# Fitting a minibinder to a mixed surface on a MogA/MoaB protein

A surface that mixes charged and nonpolar side chains sets a binder two tasks at once: covering the hydrocarbon, and leaving each charge with either water or a partner. The target here, a MogA/MoaB family molybdenum cofactor biosynthesis protein from Clostridia, poses this problem to a helical minibinder of 65 residues. All structures and binding effects described below come from computation, and none is an experimental measurement.

Target sequence: MRVAIITANTDIYKGTKANESGEAVKLVAEEAGLEVVFMRALPLDREVLSTVMKRMTDGKTADLILTTGGAGCNPGDCTPEATMNIVDRPVPGIPEAMRAHTMKLTRRSMLNRSVAGISGDTLIVNLPGKAQAVKESLRFLLPELVHAVKVIKGEA

Starting binder: SGELQRRAFARLEEVDTEQTGYVTPRDAMDVLRELGVDEEIKDERAFENLARQIQANYIWKKVQQ

Each round makes several substitutions in the best binder so far, the incumbent, and compares the result with it.

## The third helix and the acidic patch

Round 1 introduces R45E, A46E and Q55R in the binder's third helix. The starting design has no reliable placement on the target, so the old residues have no contacts to describe. Predicted affinity is far higher, and all three substitutions are carried forward. The binder's new Arg55 forms a salt bridge with target Asp45, while neither glutamate makes a lasting contact. The bridge plausibly anchors the helix, although the glutamates may contribute indirectly.

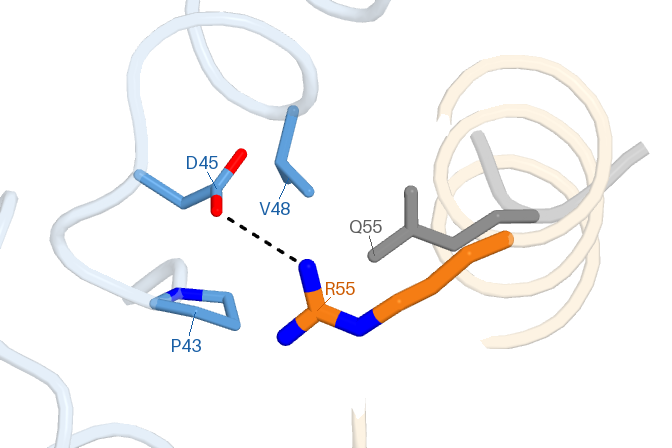
Q55R beside target Pro43, Asp45 and Val48, with the old side chain gray, the new one orange and target residues blue. Dashes in these pictures mark polar contacts in a single prediction; a bond that most other predictions lack is treated as absent in the text.

Round 2 tries Q53R, A56Y and V63E. In the incumbent, Gln53 grazes target Glu47, Ala56 rests against target Glu47, Val48 and Thr51, and Val63 meets target Arg40 through packing and a backbone hydrogen bond. Computed binding goes down sharply, and no dependable complex emerges. Tyrosine may be too bulky for the alanine's space, or glutamate too polar to replace valine, even beside an arginine.

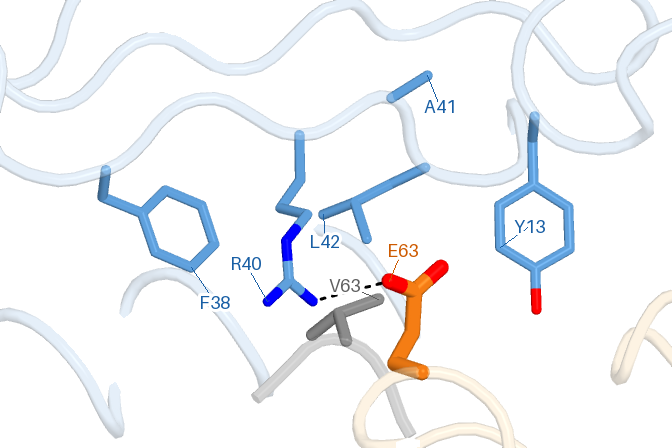
V63E with target Phe38, Arg40 and Leu42.

Round 3 combines Y22L, R55Y and A56L. Tyr22, in a binder loop, lies against target Thr10, Tyr13, Lys14 and Pro43; binder Arg55 pairs with Asp45, and Ala56 faces the target helix bearing Val48. The combination is predicted to impair binding. Leu22 reaches only Lys14, and Tyr55 merely brushes Pro43 and Val48. Leu56 keeps the alanine's partners. Binder Arg52 gains a salt bridge to Glu47, but binder Gly21 loses its backbone hydrogen bond to Tyr13, and Ile59 leaves Tyr13 and Pro43. The missing Asp45 bridge is one likely cost among several.

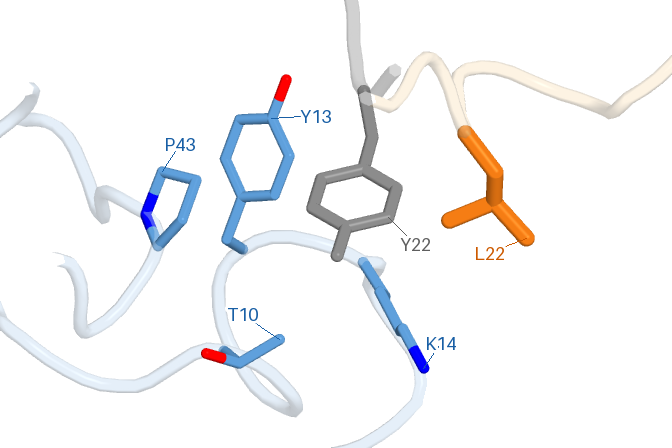
Y22L among target Thr10, Tyr13, Lys14 and Pro43.

Round 4 brings T20I, R55E and A56L, altering a loop threonine that skims target Tyr13, the arginine paired with target Asp45, and the adjacent alanine. Predicted affinity decreases greatly, and the binder's placement becomes uncertain. Glutamate at 55 would face another carboxylate, so repulsion is a reasonable explanation, though it is not tested alone.

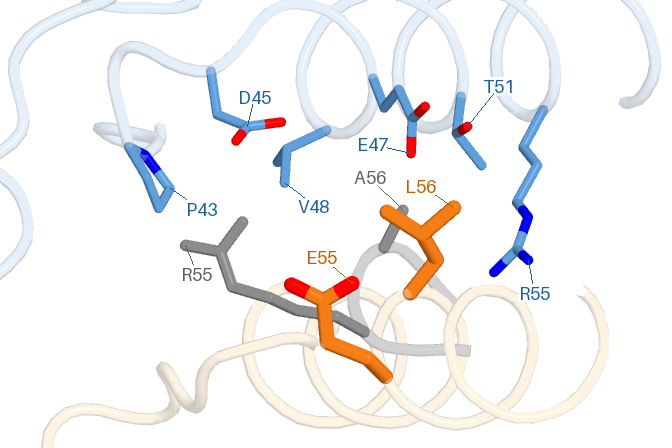
A56L and R55E near target Asp45, Glu47, Val48 and Thr51.

## The helix end and the binder loop

Round 5 makes N57Y, I59F and V63K. Binder Asn57 hydrogen-bonds to the target's own Arg55, Ile59 sits against target Tyr13, Pro43 and Val48, and Val63 adjoins target Arg40. The set is computed to be strongly unfavorable, with no credible bound arrangement. Two new rings could crowd the interface, and lysine would bring a positive charge close to Arg40.

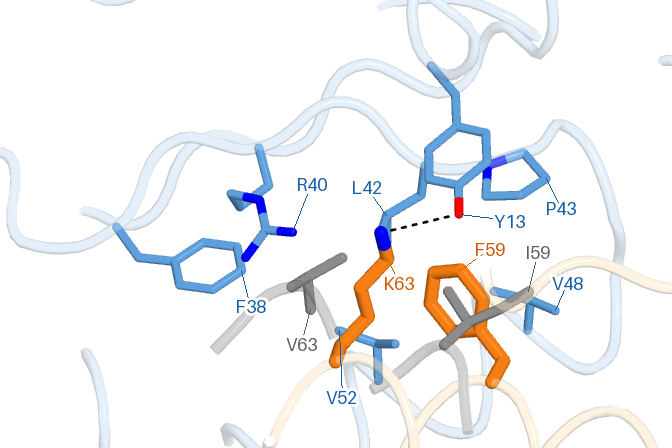
I59F and V63K with target Tyr13, Arg40, Pro43 and Val48.

In round 6, T20I and Y22R alter the loop residues beside target Tyr13 and Lys14, while A56V enlarges the alanine facing target Val48. Predicted affinity is much lower, and no contacts can be assigned with confidence. Arginine may be repelled by Lys14, and β-branched valine generally suits a helix less well than alanine does.

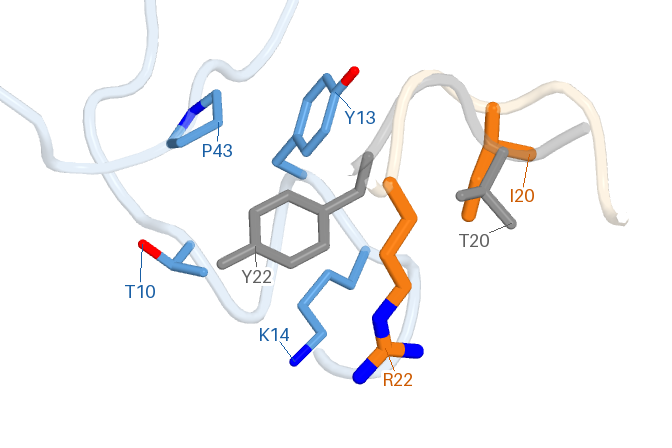
Y22R and T20I, overlaid on the incumbent's pose, near target Thr10, Tyr13, Lys14 and Pro43.

Round 7 tests A10E, D38S and V63I. Of the old binder residues, only Val63 steadily touches the target, at Arg40. Computed binding is essentially unchanged, and the incumbent stays. Ile63 retains the backbone hydrogen bond and extends its packing to target Phe38, Leu42 and Val52, while binder Trp60 loses contact with Phe38. The gain and the loss may cancel.

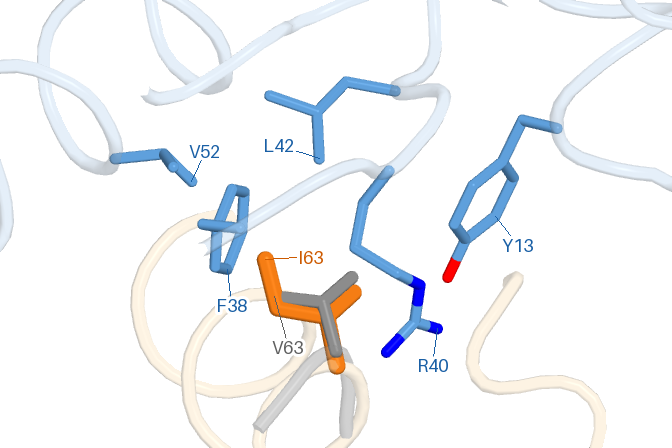
V63I among target Phe38, Arg40, Leu42 and Val52.

Round 8 joins Y22L and A56L to Q64M. The tyrosine covers the target's Tyr13 patch and the alanine meets its Glu47, Val48 and Thr51, whereas Gln64 has no stable partner. Predicted affinity decreases steeply. Leu22 touches target Tyr13, Lys14 and Pro43, Met64 reaches Phe38, and Leu56 misses Val48. Elsewhere in the binder, Arg52 pairs with Glu47, Val63 gains Leu42, Thr20 takes over Gly21's backbone bond to Tyr13, and Ile59 withdraws from Tyr13 and Pro43. These exchanges do not explain so large a drop.

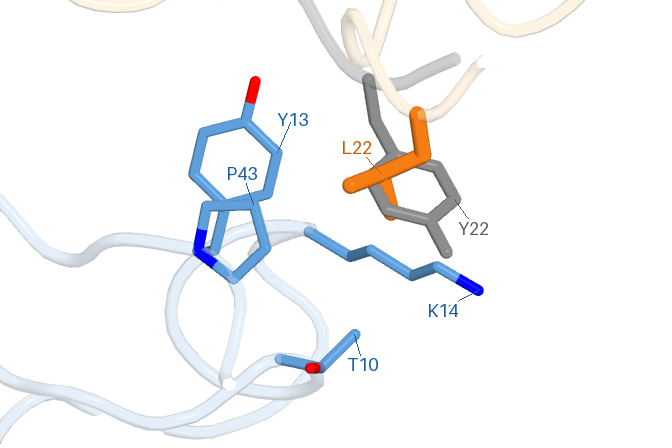
Y22L beside target Thr10, Tyr13, Lys14 and Pro43.

## Around target Val48

Round 9 applies T20F, A56S and I59L. Binder Thr20 lightly touches target Tyr13, while Ala56 and Ile59 share target Val48. The changes are predicted to impair binding severely, leaving no well-defined complex. Serine would put a hydroxyl against a partly nonpolar surface, and the other two replacements may fit poorly in shape.

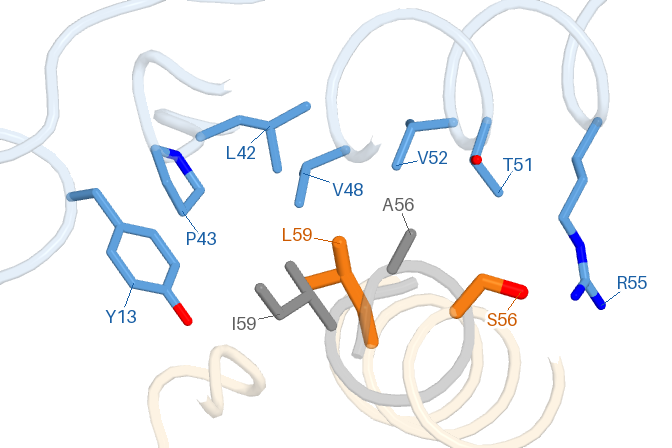
I59L and A56S near target Tyr13, Pro43, Val48 and Thr51.

Round 10 combines T20G, A56L and Q64M, replacing the threonine at the edge of target Tyr13, the alanine on the target helix and the unengaged glutamine. Computed binding goes up, and this design becomes the incumbent. Gly20 grazes target Lys14, Leu56 covers Glu47, Val48 and Thr51, and Met64 lies on Phe38. Binder Tyr22 adds a hydrogen bond to Asp45, Arg52 bridges to Glu47, and Lys62 settles against Tyr13. Gly21's backbone bond is lost, as are Ile59's contacts with Tyr13 and Pro43.

Round 8 shares two of these substitutions, so the difference between the two designs lies at loop positions 20 and 22. Glycine's flexibility may let the loop adjust to the larger side chains on the helix.

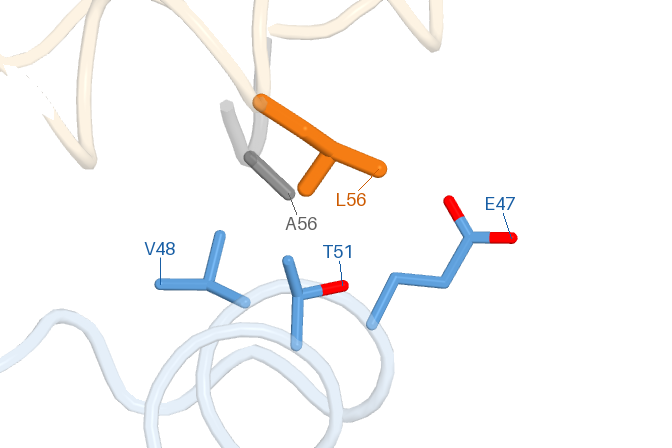
A56L with target Glu47, Val48 and Thr51.

Round 11 makes G20L and R55L, where the glycine just reaches target Lys14 and the arginine pairs with target Asp45. Predicted affinity is far lower, and the binder has no trustworthy position. Leucine cannot supply a salt bridge at 55, and at 20 it may restrict the loop.

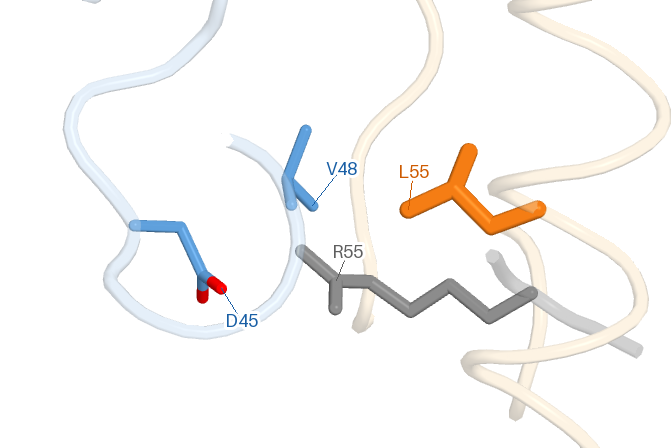
R55L near target Asp45 and Val48.

## Polar contacts and their nonpolar neighbors

Round 12 introduces Y22N, R55D and V63T. Binder Tyr22 and Arg55 both engage target Asp45, and Val63 now nestles against target Phe38, Arg40 and Leu42. The trio is computed to be highly unfavorable and yields no convincing complex. Aspartate would probably repel Asp45, while threonine, though shaped like valine, brings a hydroxyl to a largely nonpolar patch.

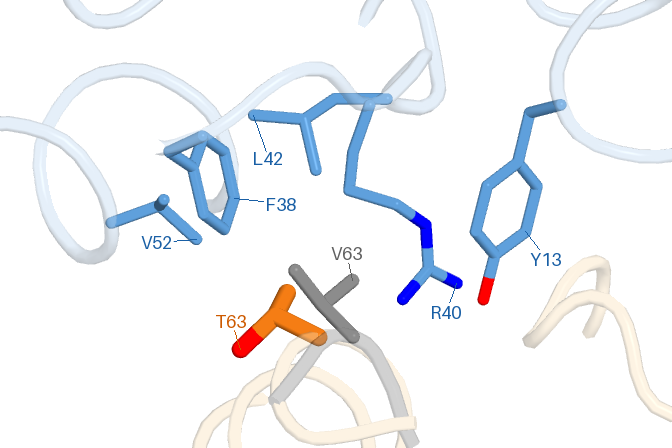
V63T, overlaid on the incumbent's pose, with target Phe38, Arg40 and Leu42.

Round 13 tries L56K, N57D and K62N. The leucine lies on the target helix, the asparagine hydrogen-bonds to target Arg55, and the lysine leans on target Tyr13. Computed binding goes down a long way, with the bound geometry unresolved. Lys56 and Asp57 look complementary to target Glu47 and Arg55, but stripping water from the new charges may cost more than pairing returns.

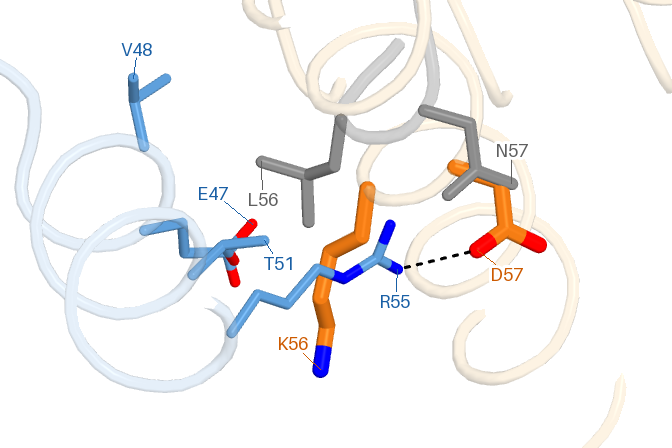
L56K and N57D beside target Glu47, Val48, Thr51 and Arg55.

Round 14 brings Q19D, I59Y and V63E. Binder Gln19 only brushes target Lys14, Ile59 contacts target Val48, and Val63 sits along the target strand carrying Arg40. Predicted affinity decreases drastically, and no reliable interface remains. As in round 2, a carboxylate at 63 may be poorly accommodated, and the ring at 59 could add crowding.

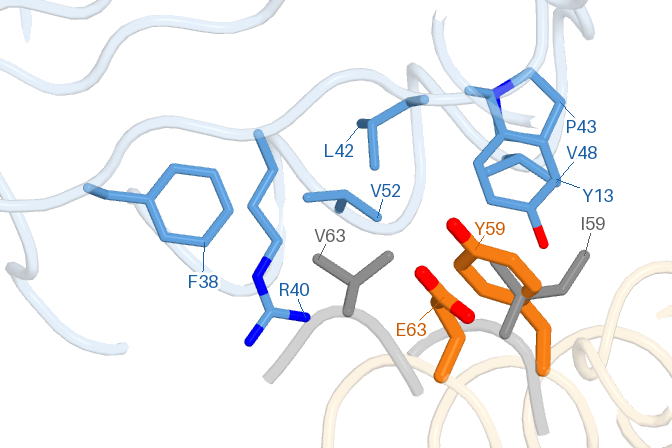
V63E and I59Y with target Phe38, Arg40, Leu42 and Val48.

## The Tyr13 patch and its surroundings

Round 15 tests G2R, Y22E and R26E. Binder Gly2 and Arg26 have no persistent target contacts, whereas Tyr22 touches target Thr10, Tyr13, Lys14 and Pro43 and hydrogen-bonds to Asp45. Predicted affinity is about the same, so the incumbent is retained. Glu22 lies against Lys14 and forms a salt bridge with it, and the other two positions stay out of contact. The ion pair may compensate for the ring's lost interactions.

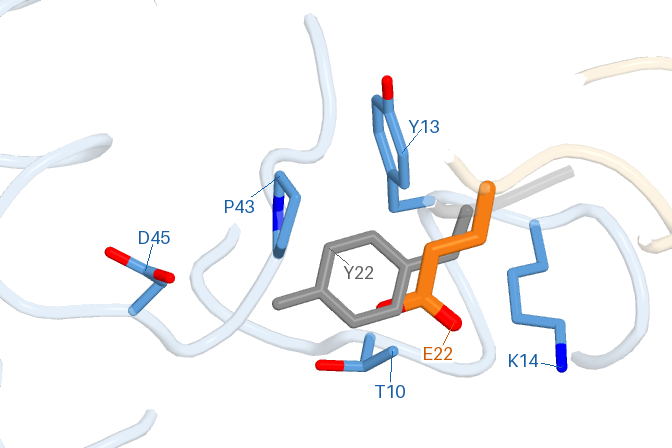
Y22E near target Tyr13, Lys14, Pro43 and Asp45.

Round 16 pairs T17A with Y22L. Thr17, in the binder's first helix, has no regular target partner, and Tyr22 holds the contacts just described. The pair is predicted to improve binding, and both substitutions are kept. Ala17 remains unengaged, while Leu22 retains target Tyr13, Lys14 and Pro43 but gives up Thr10 and the Asp45 hydrogen bond. The contacts do not account for the gain. Since Y22L also appears in the unfavorable rounds 3 and 8, its effect may depend on neighbors such as binder Gly20 and Ala17.

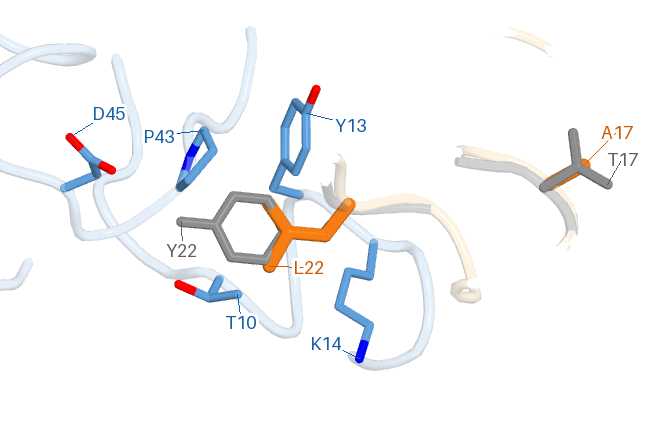
Y22L and T17A with target Thr10, Tyr13, Lys14, Pro43 and Asp45.

Round 17 makes Q5E, R55Y and V63I. Binder Gln5 lacks a steady contact, Arg55 bridges to target Asp45, and Val63 touches target Leu42 and makes its backbone bond to Arg40. Predicted affinity is lower. Glu5 finds no partner, Ile63 again spreads over target Phe38, Arg40, Leu42 and Val52, and Tyr55 meets Val48, which binder Ile59 leaves. Binder Leu22 gains Thr10, and Lys62 hydrogen-bonds to Tyr13. Because V63I is part of a neutral set in round 7, the lost salt bridge is the likelier cause.

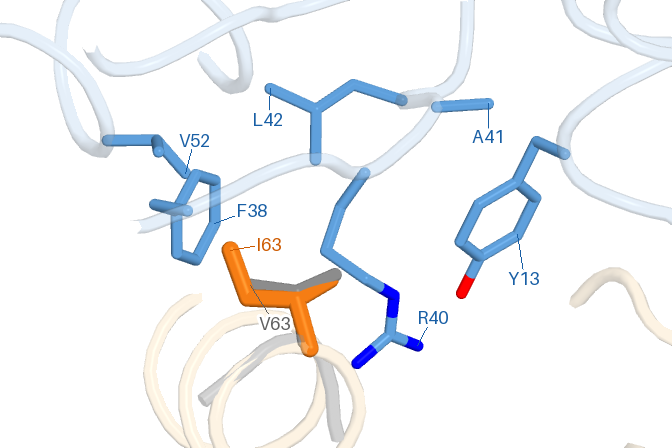
V63I beside target Phe38, Arg40, Leu42 and Val52.

Round 18 applies L22F and R55K to the leucine on target Tyr13, Lys14 and Pro43 and the arginine paired with target Asp45. Together they are computed to be very unfavorable. Yet Phe22 keeps the leucine's partners and adds target Thr10, and Lys55 still bridges to Asp45, so the contacts leave the result unexplained. Lysine may imitate arginine's reach and hydrogen-bond geometry poorly, but the two substitutions cannot be separated.

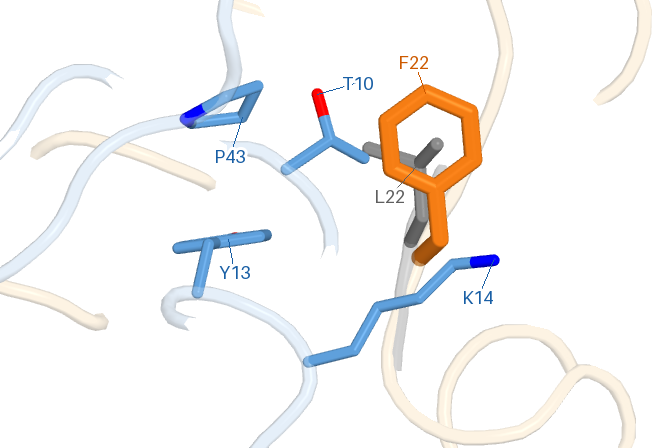
L22F among target Thr10, Tyr13, Lys14 and Pro43.

## The interface as a whole

The best design is that of round 16, with a predicted affinity far higher than the start's and a confidently modelled interface. It carries T17A, T20G, Y22L, R45E, A46E, Q55R, A56L and Q64M.

Final binder: SGELQRRAFARLEEVDAEQGGLVTPRDAMDVLRELGVDEEIKDEEEFENLARQIRLNYIWKKVMQ

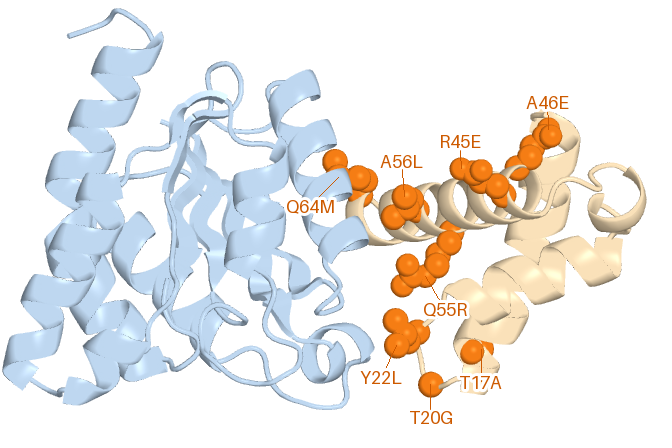
The whole final complex, with the target pale blue, the binder pale orange and side chains that differ from the start as orange spheres.

The predictions favor a binder helix with a nonpolar face bordered by specific polar partners. Binder Arg55 and Arg52 pair with target Asp45 and Glu47, and binder Asn57 hydrogen-bonds to target Arg55. Aliphatic Leu56 and Ile59 cover target Val48, while Trp60 lies on target Val52, Arg55 and Met56. At the helix end, Val63 and Met64 meet target Leu42 and Phe38, and Val63 and Gln65 make backbone hydrogen bonds to target Arg40. Isoleucine also appears acceptable at 63. Binder Leu22 and Lys62 share target Tyr13, with glycine favored at 20, although position 22 accommodates tyrosine, glutamate or leucine in suitable company.

The predictions disfavor designs that replace binder Arg55, even with lysine, put polar or charged side chains at 56 or 63, exchange Asn57 or Ile59, or add bulk at 20. Each of these warnings is inferred from substitutions made in combination, so each may depend on the surrounding sequence.